The target is a bacterial LUD domain-containing protein.

Target sequence: MSQVTAGVAAWRDETIGAAAVKALLKNGFDAVYVSNVEEAAQRVMSYIEKGKTIGFGGSTTIKAMGIPEKAQELGAILLDHNAPGLTAEKKLEILRSQLTCDVFISSSNAVTLEGYLVNVDGNGNRVAALTFGPKKTVVVVGTNKIVRNLQEAQERMETIASPMNNKRLDKPNPCVKTGLCQDCALETRICRAYQVLRRRPSLSDFTVIVVGASLGF

Starting minibinder sequence: SEAELRRQAAAFADRLLVRALERSGGRMTPESQRRSKAFVERFYRPIGPEHIDADDEEWLVDRMARQ

This is the structural model for those sequences.
């Protein structure tokens, strides 16, 4: 990337990121903008203490930041439903325990300039935790997920997030062939629970970290 | 700096509270004033003055006055 292109991209990230943070703050979320992934990771780790239980929404963004490894090294207790060697019963037990964890860490599929968080989930565990339960909720989103409004959020999920997630999970759904959501009516469908958080849930300690980088899909 | 942003946020909240008290006719309780100032400080600190415009200030004053 040229220096001119990088400078313009940094300007856009900061400008649109600040707008998203402002809108989130107006809706009662705590929110901050950070310029890079390293700062985002440091901010996430500032909410984690030895002995605290940490839940995860299965985000590739959070894993890519190295948060589970850093949290474990700190002495936190990881509620990781993707840990190797788990039976189906233990996975479900862990998923349910995340609803009462000390810190739940996830991403969102879109953030609107109206200050809304928009998510689509297959099992429902991530949107449930984002709605209510954890003592502290932390959402990390890159500027690539900022959209103007709910219509654009739905379009982003249909044209980017859902098809890419279906491909990542090797699902035999039509969007893997076309790159676009077809609103499939198949048993293999993973786009099941759609959520909009229009305000901070009133009993939740909820921070959104907007990162000046392209993170996840 | 973090300390400078906190001082700026407090000063900003104080200025808006004066406007909110005027708009509310002085009807804001001390508790409402404290909560409203805390909200405005939490709004200001993450984004700073360069991203706060007159429409944002008007929105904040209206919100404070209604609390």
């Amino acid at each position: 990337m040229s220096q001119v292109t990088a400078g313009v991209a940094a300007w856009r990230d900061e400008t649109i990121g600040a707008a998203a943070v402002k809108a989130l703050l107006k809706n009662g979320f705590d929110a901050v903008y950070v310029s890079n992934v390293e700062e985002a990771a440091q901010r996430v780790m500032s909410y984690i203490e030895k002995g605290k239980t940490i839940g995860f929404g299965g985000s590739t963004t959070i894993k890519a930041m190295g948060i589970p490894e850093k949290a474990q090294e700190l002495g936190a207790i990881l509620l990781d439903h993707n840990a190797p060697g788990l039976t189906a019963e233990k996975k479900l037990e862990i998923l349910r325990s995340q609803l009462t964890c000390d810190v739940f860490i996830s991403s969102s599929n879109a953030v609107t300039l109206e200050g809304y968080l928009v998510n689509v989930d297959g099992n429902g565990n991530r949107v449930a935790a984002l709605t209510f339960g954890p003592k502290k909720t932390v959402v990390v989103v890159g500027t690539n997920k900022i959209v103007r409004n709910l219509q654009e959020a739905q379009e982003r999920m249909e044209t980017i997030a859902s098809p890419m997630n279906n491909k990542r999970l090797d699902k035999p759904n039509p969007c893997v062939k076309t790159g676009l959501c077809q609103d499939c009516a198949l048993e293999t469908r993973i786009c099941r629970a759609y959520q909009v958080l229009r305000r901070r849930p009133s009993l939740s300690d909820f921070t959104v970290i907007v990162v000046g980088a392209s993170l996840g899909f | 700096s973090e300390a400078e942003l906190r001082r700026q946020a407090a000063a900003f909240a104080d200025r808006l509270l004066v406007r909110a008290l005027e708009r509310s006719g002085g009807r804001m309780t001390p508790e409402s004033q404290r909560r409203s100032k805390a909200f405005v400080e939490r709004f200001y600190r993450p984004i700073g003055p360069e991203h706060i415009d007159a429409d944002d200030e008007e929105w904040l004053v209206d919100r404070m006055a209604r609390q």

Every structure and binding outcome here is predicted by computation rather than measured.

## Candidate 1

Does the binder bind the target better with P46V?

Prediction: Yes, better. In the binder's second helix, Val46 rests against target Leu25 and Val32 just as proline does, and neighbouring binder Ile47 now reaches Leu25 too. Removing proline's backbone constraint may let the helix settle more snugly. This candidate becomes the running best.

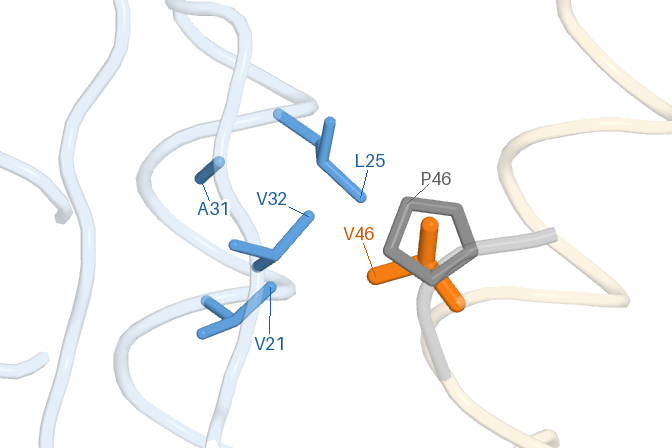
P46V is shown with the old side chain in gray, the new one in orange, and target Val21, Leu25, Ala31 and Val32 in blue. In every panel, a dashed line is a polar contact in that particular model; the text counts only contacts that most of the models share.

## Candidate 2

Is binding preserved, improved, or reduced following D56I?

Prediction: Greatly reduced. Asp56, in the binder's third helix, lies against target Lys22 and forms salt bridges with both Lys22 and Lys26. With isoleucine, no reliable complex emerges, probably because those lysines lose their negative partner.

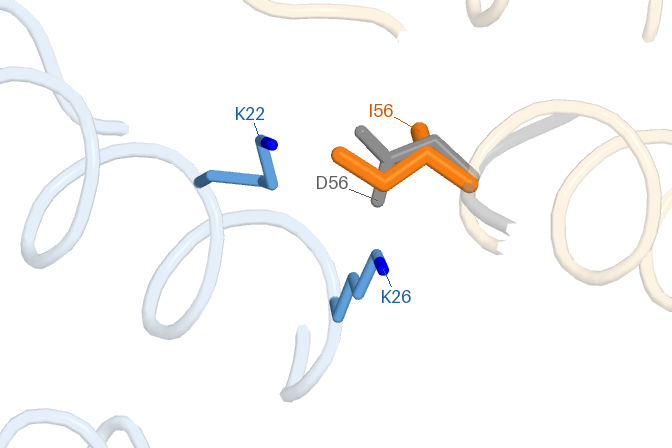
D56I is overlaid on the running best's pose, beside target Lys22 and Lys26.

## Candidate 3

Could F39Y with R42L boost binding?

Prediction: No, the pair likely reduces binding sharply. In the binder's second helix, Phe39 only grazes target Leu25, whereas tyrosine hydrogen-bonds to its backbone. Binder Arg42 forms a salt bridge with target Asp30, whereas leucine finds no lasting contact. Binder Val46 also loses touch with target Val32. This candidate alone cannot divide the blame between the substitutions.

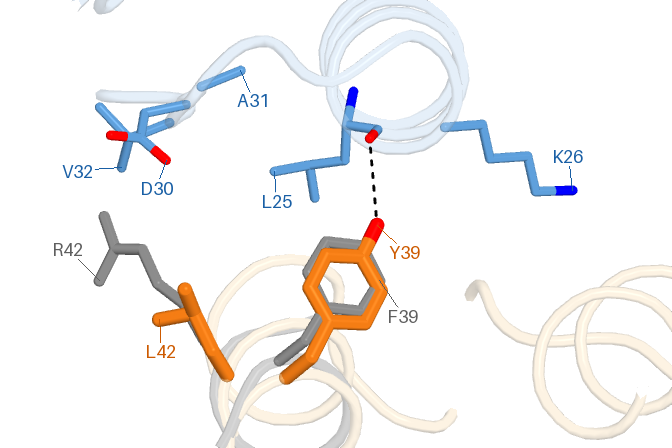
F39Y and R42L appear with target Leu25, Lys26, Asp30, Ala31 and Val32.

## Candidate 4

Does F43Y strengthen binding to the target?

Prediction: No, binding gets much weaker. Phe43, in the binder's second helix, nestles against target Lys22, Leu25 and Lys26. Tyrosine keeps the first two but loses Lys26. Its hydroxyl may fit poorly on a surface formed by leucine and the hydrocarbon stems of lysines.

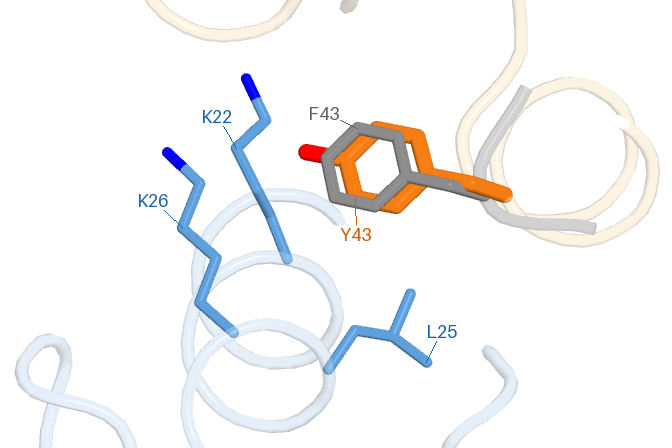
F43Y is shown beside target Lys22, Leu25 and Lys26.

## Candidate 5

If the binder carries R42S and D56S, does binding get stronger?

Prediction: No, it weakens severely. Serines cannot reproduce the salt bridges from binder Arg42 to target Asp30 or from binder Asp56 to target Lys22 and Lys26. Losing both charged anchors plausibly explains why the binder's placement becomes uncertain.

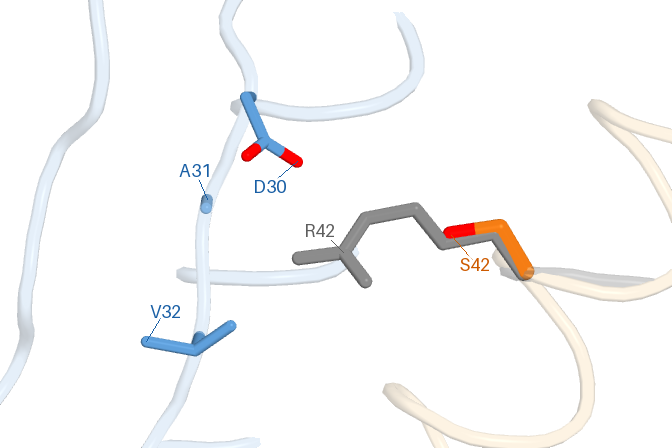
R42S is overlaid on the running best's pose, near target Asp30, Ala31 and Val32.

## Candidate 6

Is D56A an upgrade over the running best for binding?

Prediction: No, it is a large downgrade. Alanine removes the charge that pairs with target Lys22 and Lys26, and no dependable binding arrangement is found. Small alanine and bulky isoleucine both fare badly, which points to the missing carboxylate more than to size.

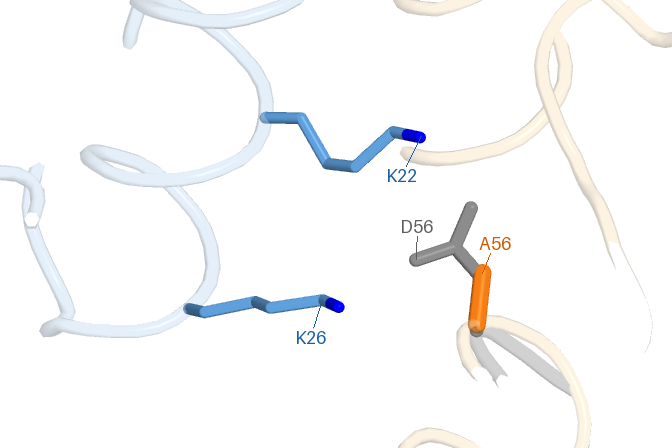
D56A is superimposed on the running best's pose, with target Lys22 and Lys26.

## Candidate 7

Does the binder bind the target better with I47N?

Prediction: No, worse. Ile47, in the binder's second helix, covers target Val21, Lys22 and Leu25, while asparagine touches only Lys22. A polar amide seems a poor match for this greasy face of the target helix. The running best still carries only P46V.

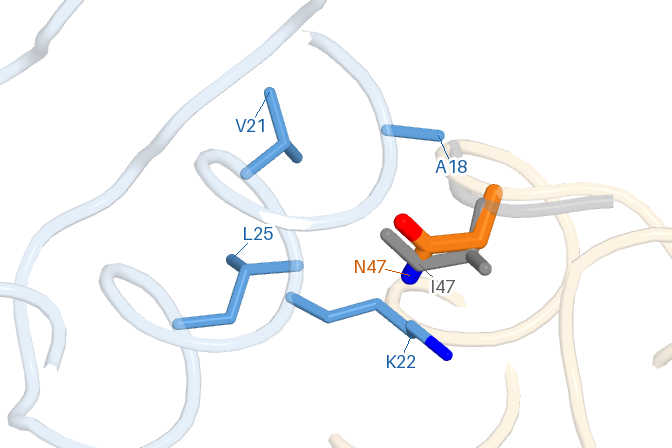
I47N appears with target Ala18, Val21, Lys22 and Leu25.

## Candidate 8

Is binding preserved, improved, or reduced following I47M and H51R?

Prediction: Improved. Binder Met47 keeps isoleucine's contacts with target Val21, Lys22 and Leu25 and extends to Ala18. In the binder's loop, Arg51 does what histidine does, leaning on target Ala18 and hydrogen-bonding through its backbone to target Lys22. Methionine's longer, flexible chain may cover the nonpolar patch more fully, but neither substitution is tested alone. Both join P46V in the running best.

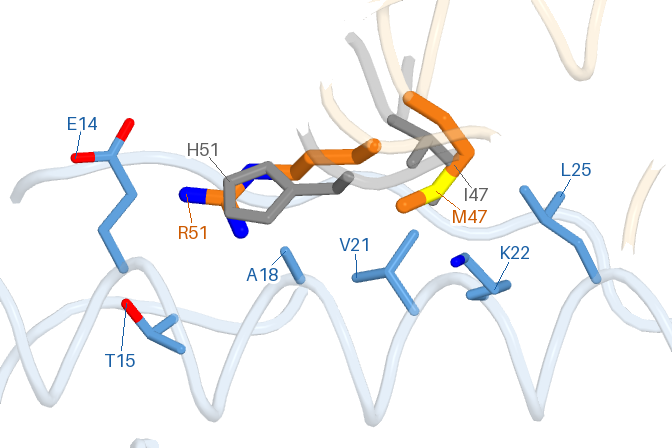
I47M and H51R are shown with target Glu14, Thr15, Ala18, Val21, Lys22 and Leu25.

## Candidate 9

Could F43Q boost the binder's affinity for the target?

Prediction: No, it likely reduces binding greatly. Without the phenyl ring against target Lys22, Leu25 and Lys26, the binder cannot be placed with confidence. Polar, flexible glutamine presumably cannot supply the same broad nonpolar surface.

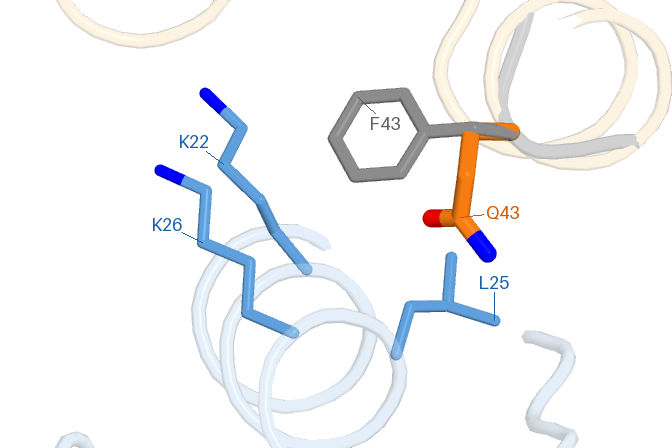
F43Q is laid onto the running best's pose, beside target Lys22, Leu25 and Lys26.

## Candidate 10

Do R51D and W59F together strengthen binding?

Prediction: No, binding gets far weaker. Binder Asp51 keeps the backbone hydrogen bond to target Lys22 but loses arginine's contact with target Ala18. In the binder's third helix, Phe59 still meets target Lys26, though with a smaller ring than tryptophan. Either substitution could be costly. Binder Arg42 is no longer close to the like-charged target Arg43, but any relief is evidently insufficient.

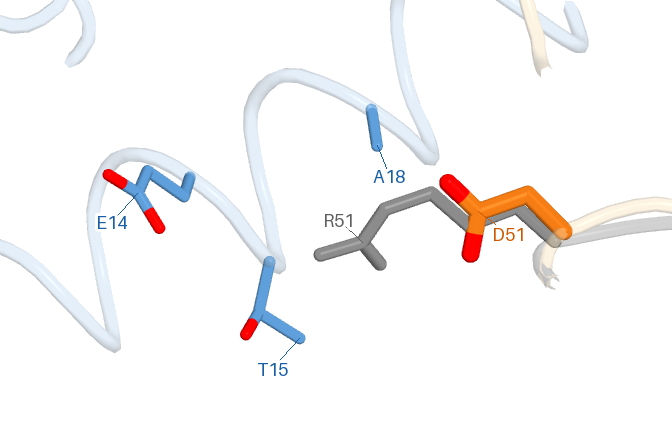
R51D appears with target Glu14, Thr15 and Ala18.

## Candidate 11

If the binder carries R51G, does binding get stronger?

Prediction: No, it weakens instead. The backbone hydrogen bond to target Lys22 survives, but glycine has no side chain to lay against target Ala18. Binder Met47 also loses target Val21, while binder Arg42 ends up farther from target Arg43. Thinner packing and a floppier loop may account for the decline.

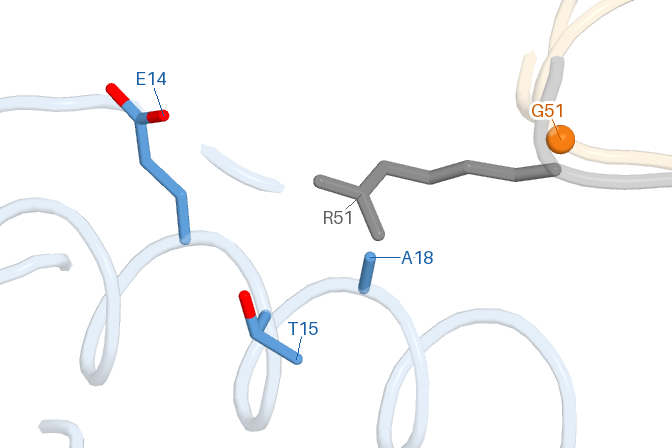
R51G is shown near target Glu14, Thr15 and Ala18.

## Candidate 12

Is W59R an upgrade over the running best for binding?

Prediction: No, it is a steep downgrade. Binder Trp59 lies against target Lys26, and aromatic rings generally suit lysine side chains. With arginine, no convincing complex forms, perhaps because a positive charge replaces the ring beside an already positive patch.

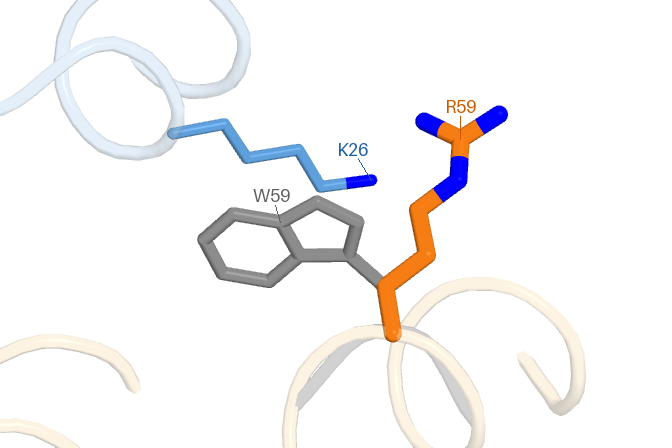
W59R is overlaid on the running best's pose, next to target Lys26.

## Candidate 13

Does the binder bind the target better with R51V?

Prediction: No, worse. Like aspartate and glycine, valine retains the backbone hydrogen bond to target Lys22 but misses target Ala18. Histidine and arginine both touch that alanine, suggesting that reach matters at this loop position.

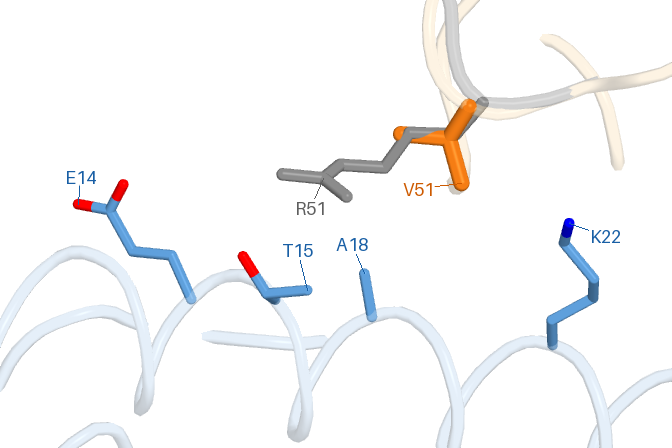
R51V appears with target Glu14, Thr15, Ala18 and Lys22.

## Candidate 14

Is binding preserved, improved, or reduced following F39Y alone?

Prediction: Preserved, at about the same level. In the running best, binder Phe39 rests on target Leu25. Tyrosine exchanges that packing for a hydrogen bond to the leucine's backbone, apparently an even trade, and is not carried forward. This casts suspicion on R42L in candidate 3, although the binder there also differs at positions 47 and 51.

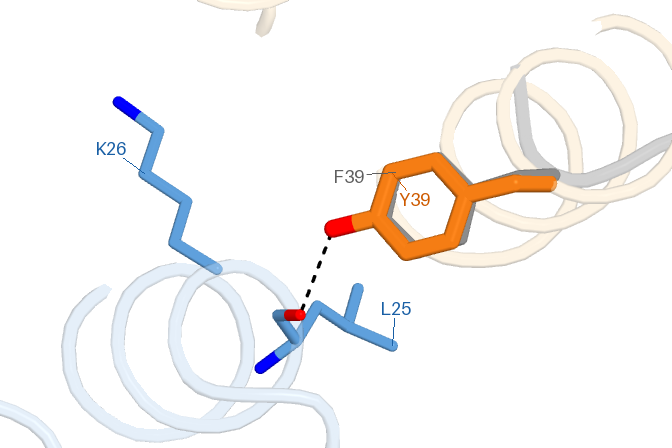
F39Y is shown beside target Leu25 and Lys26.

## Candidate 15

Could R42V boost binding to the target?

Prediction: No, it likely reduces binding. Binder Arg42 pairs with target Asp30 while sitting near the positive target Arg43, and valine makes no persistent contact at all. The salt bridge appears to be worth more than the nearby repulsion costs.

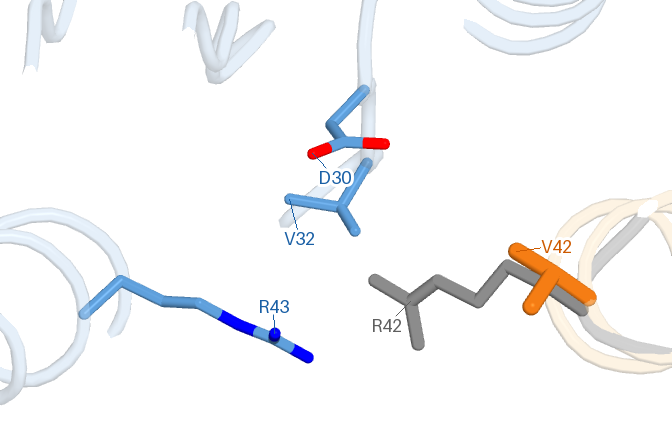
R42V appears with target Asp30, Val32 and Arg43.

## Candidate 16

Do F43D and R51E together strengthen binding?

Prediction: No, binding gets much weaker. Acidic residues replace both the ring against target Lys22, Leu25 and Lys26 and the arginine against target Ala18, leaving the binder without a well-defined position. The two effects cannot be separated, but F43Q suggests that losing the ring could be enough.

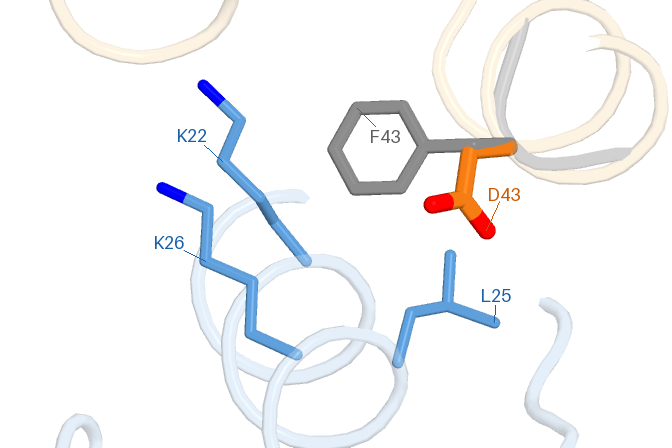
F43D is superimposed on the running best's pose, with target Lys22, Leu25 and Lys26.

## What this target wants

The best design overall is candidate 8, carrying P46V, I47M and H51R. It is predicted to bind far better than the starting design, and its interface is modelled with confidence.

Final sequence: SEAELRRQAAAFADRLLVRALERSGGRMTPESQRRSKAFVERFYRVMGPERIDADDEEWLVDRMARQ

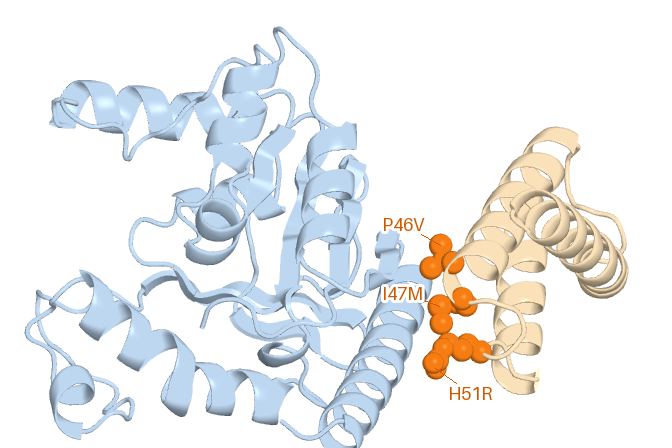
The final complex shows the target in pale blue and the binder in pale orange, with the side chains from P46V, I47M and H51R as orange spheres.

The predictions favor a nonpolar binder face over target Ala18, Val21, Leu25 and Val32 and the stems of Lys22 and Lys26. On the binder, that means phenylalanine at 43, valine rather than proline at 46, and a hydrophobic side chain such as methionine at 47. Position 39 accepts phenylalanine or tyrosine, and loop position 51 does best with a residue that reaches target Ala18, such as arginine.

Around this core, they favor complementary partners for the target's charges: binder Asp56 for Lys22 and Lys26, binder Arg42 for Asp30, and the ring of binder Trp59 for Lys26.

They argue against neutral replacements at binder positions 42 and 56, polar groups at 43 and 47, short side chains at 51, and arginine at 59. Even a conservative change depends on its surroundings, since tyrosine is predicted to be harmless at 39 and very costly at 43.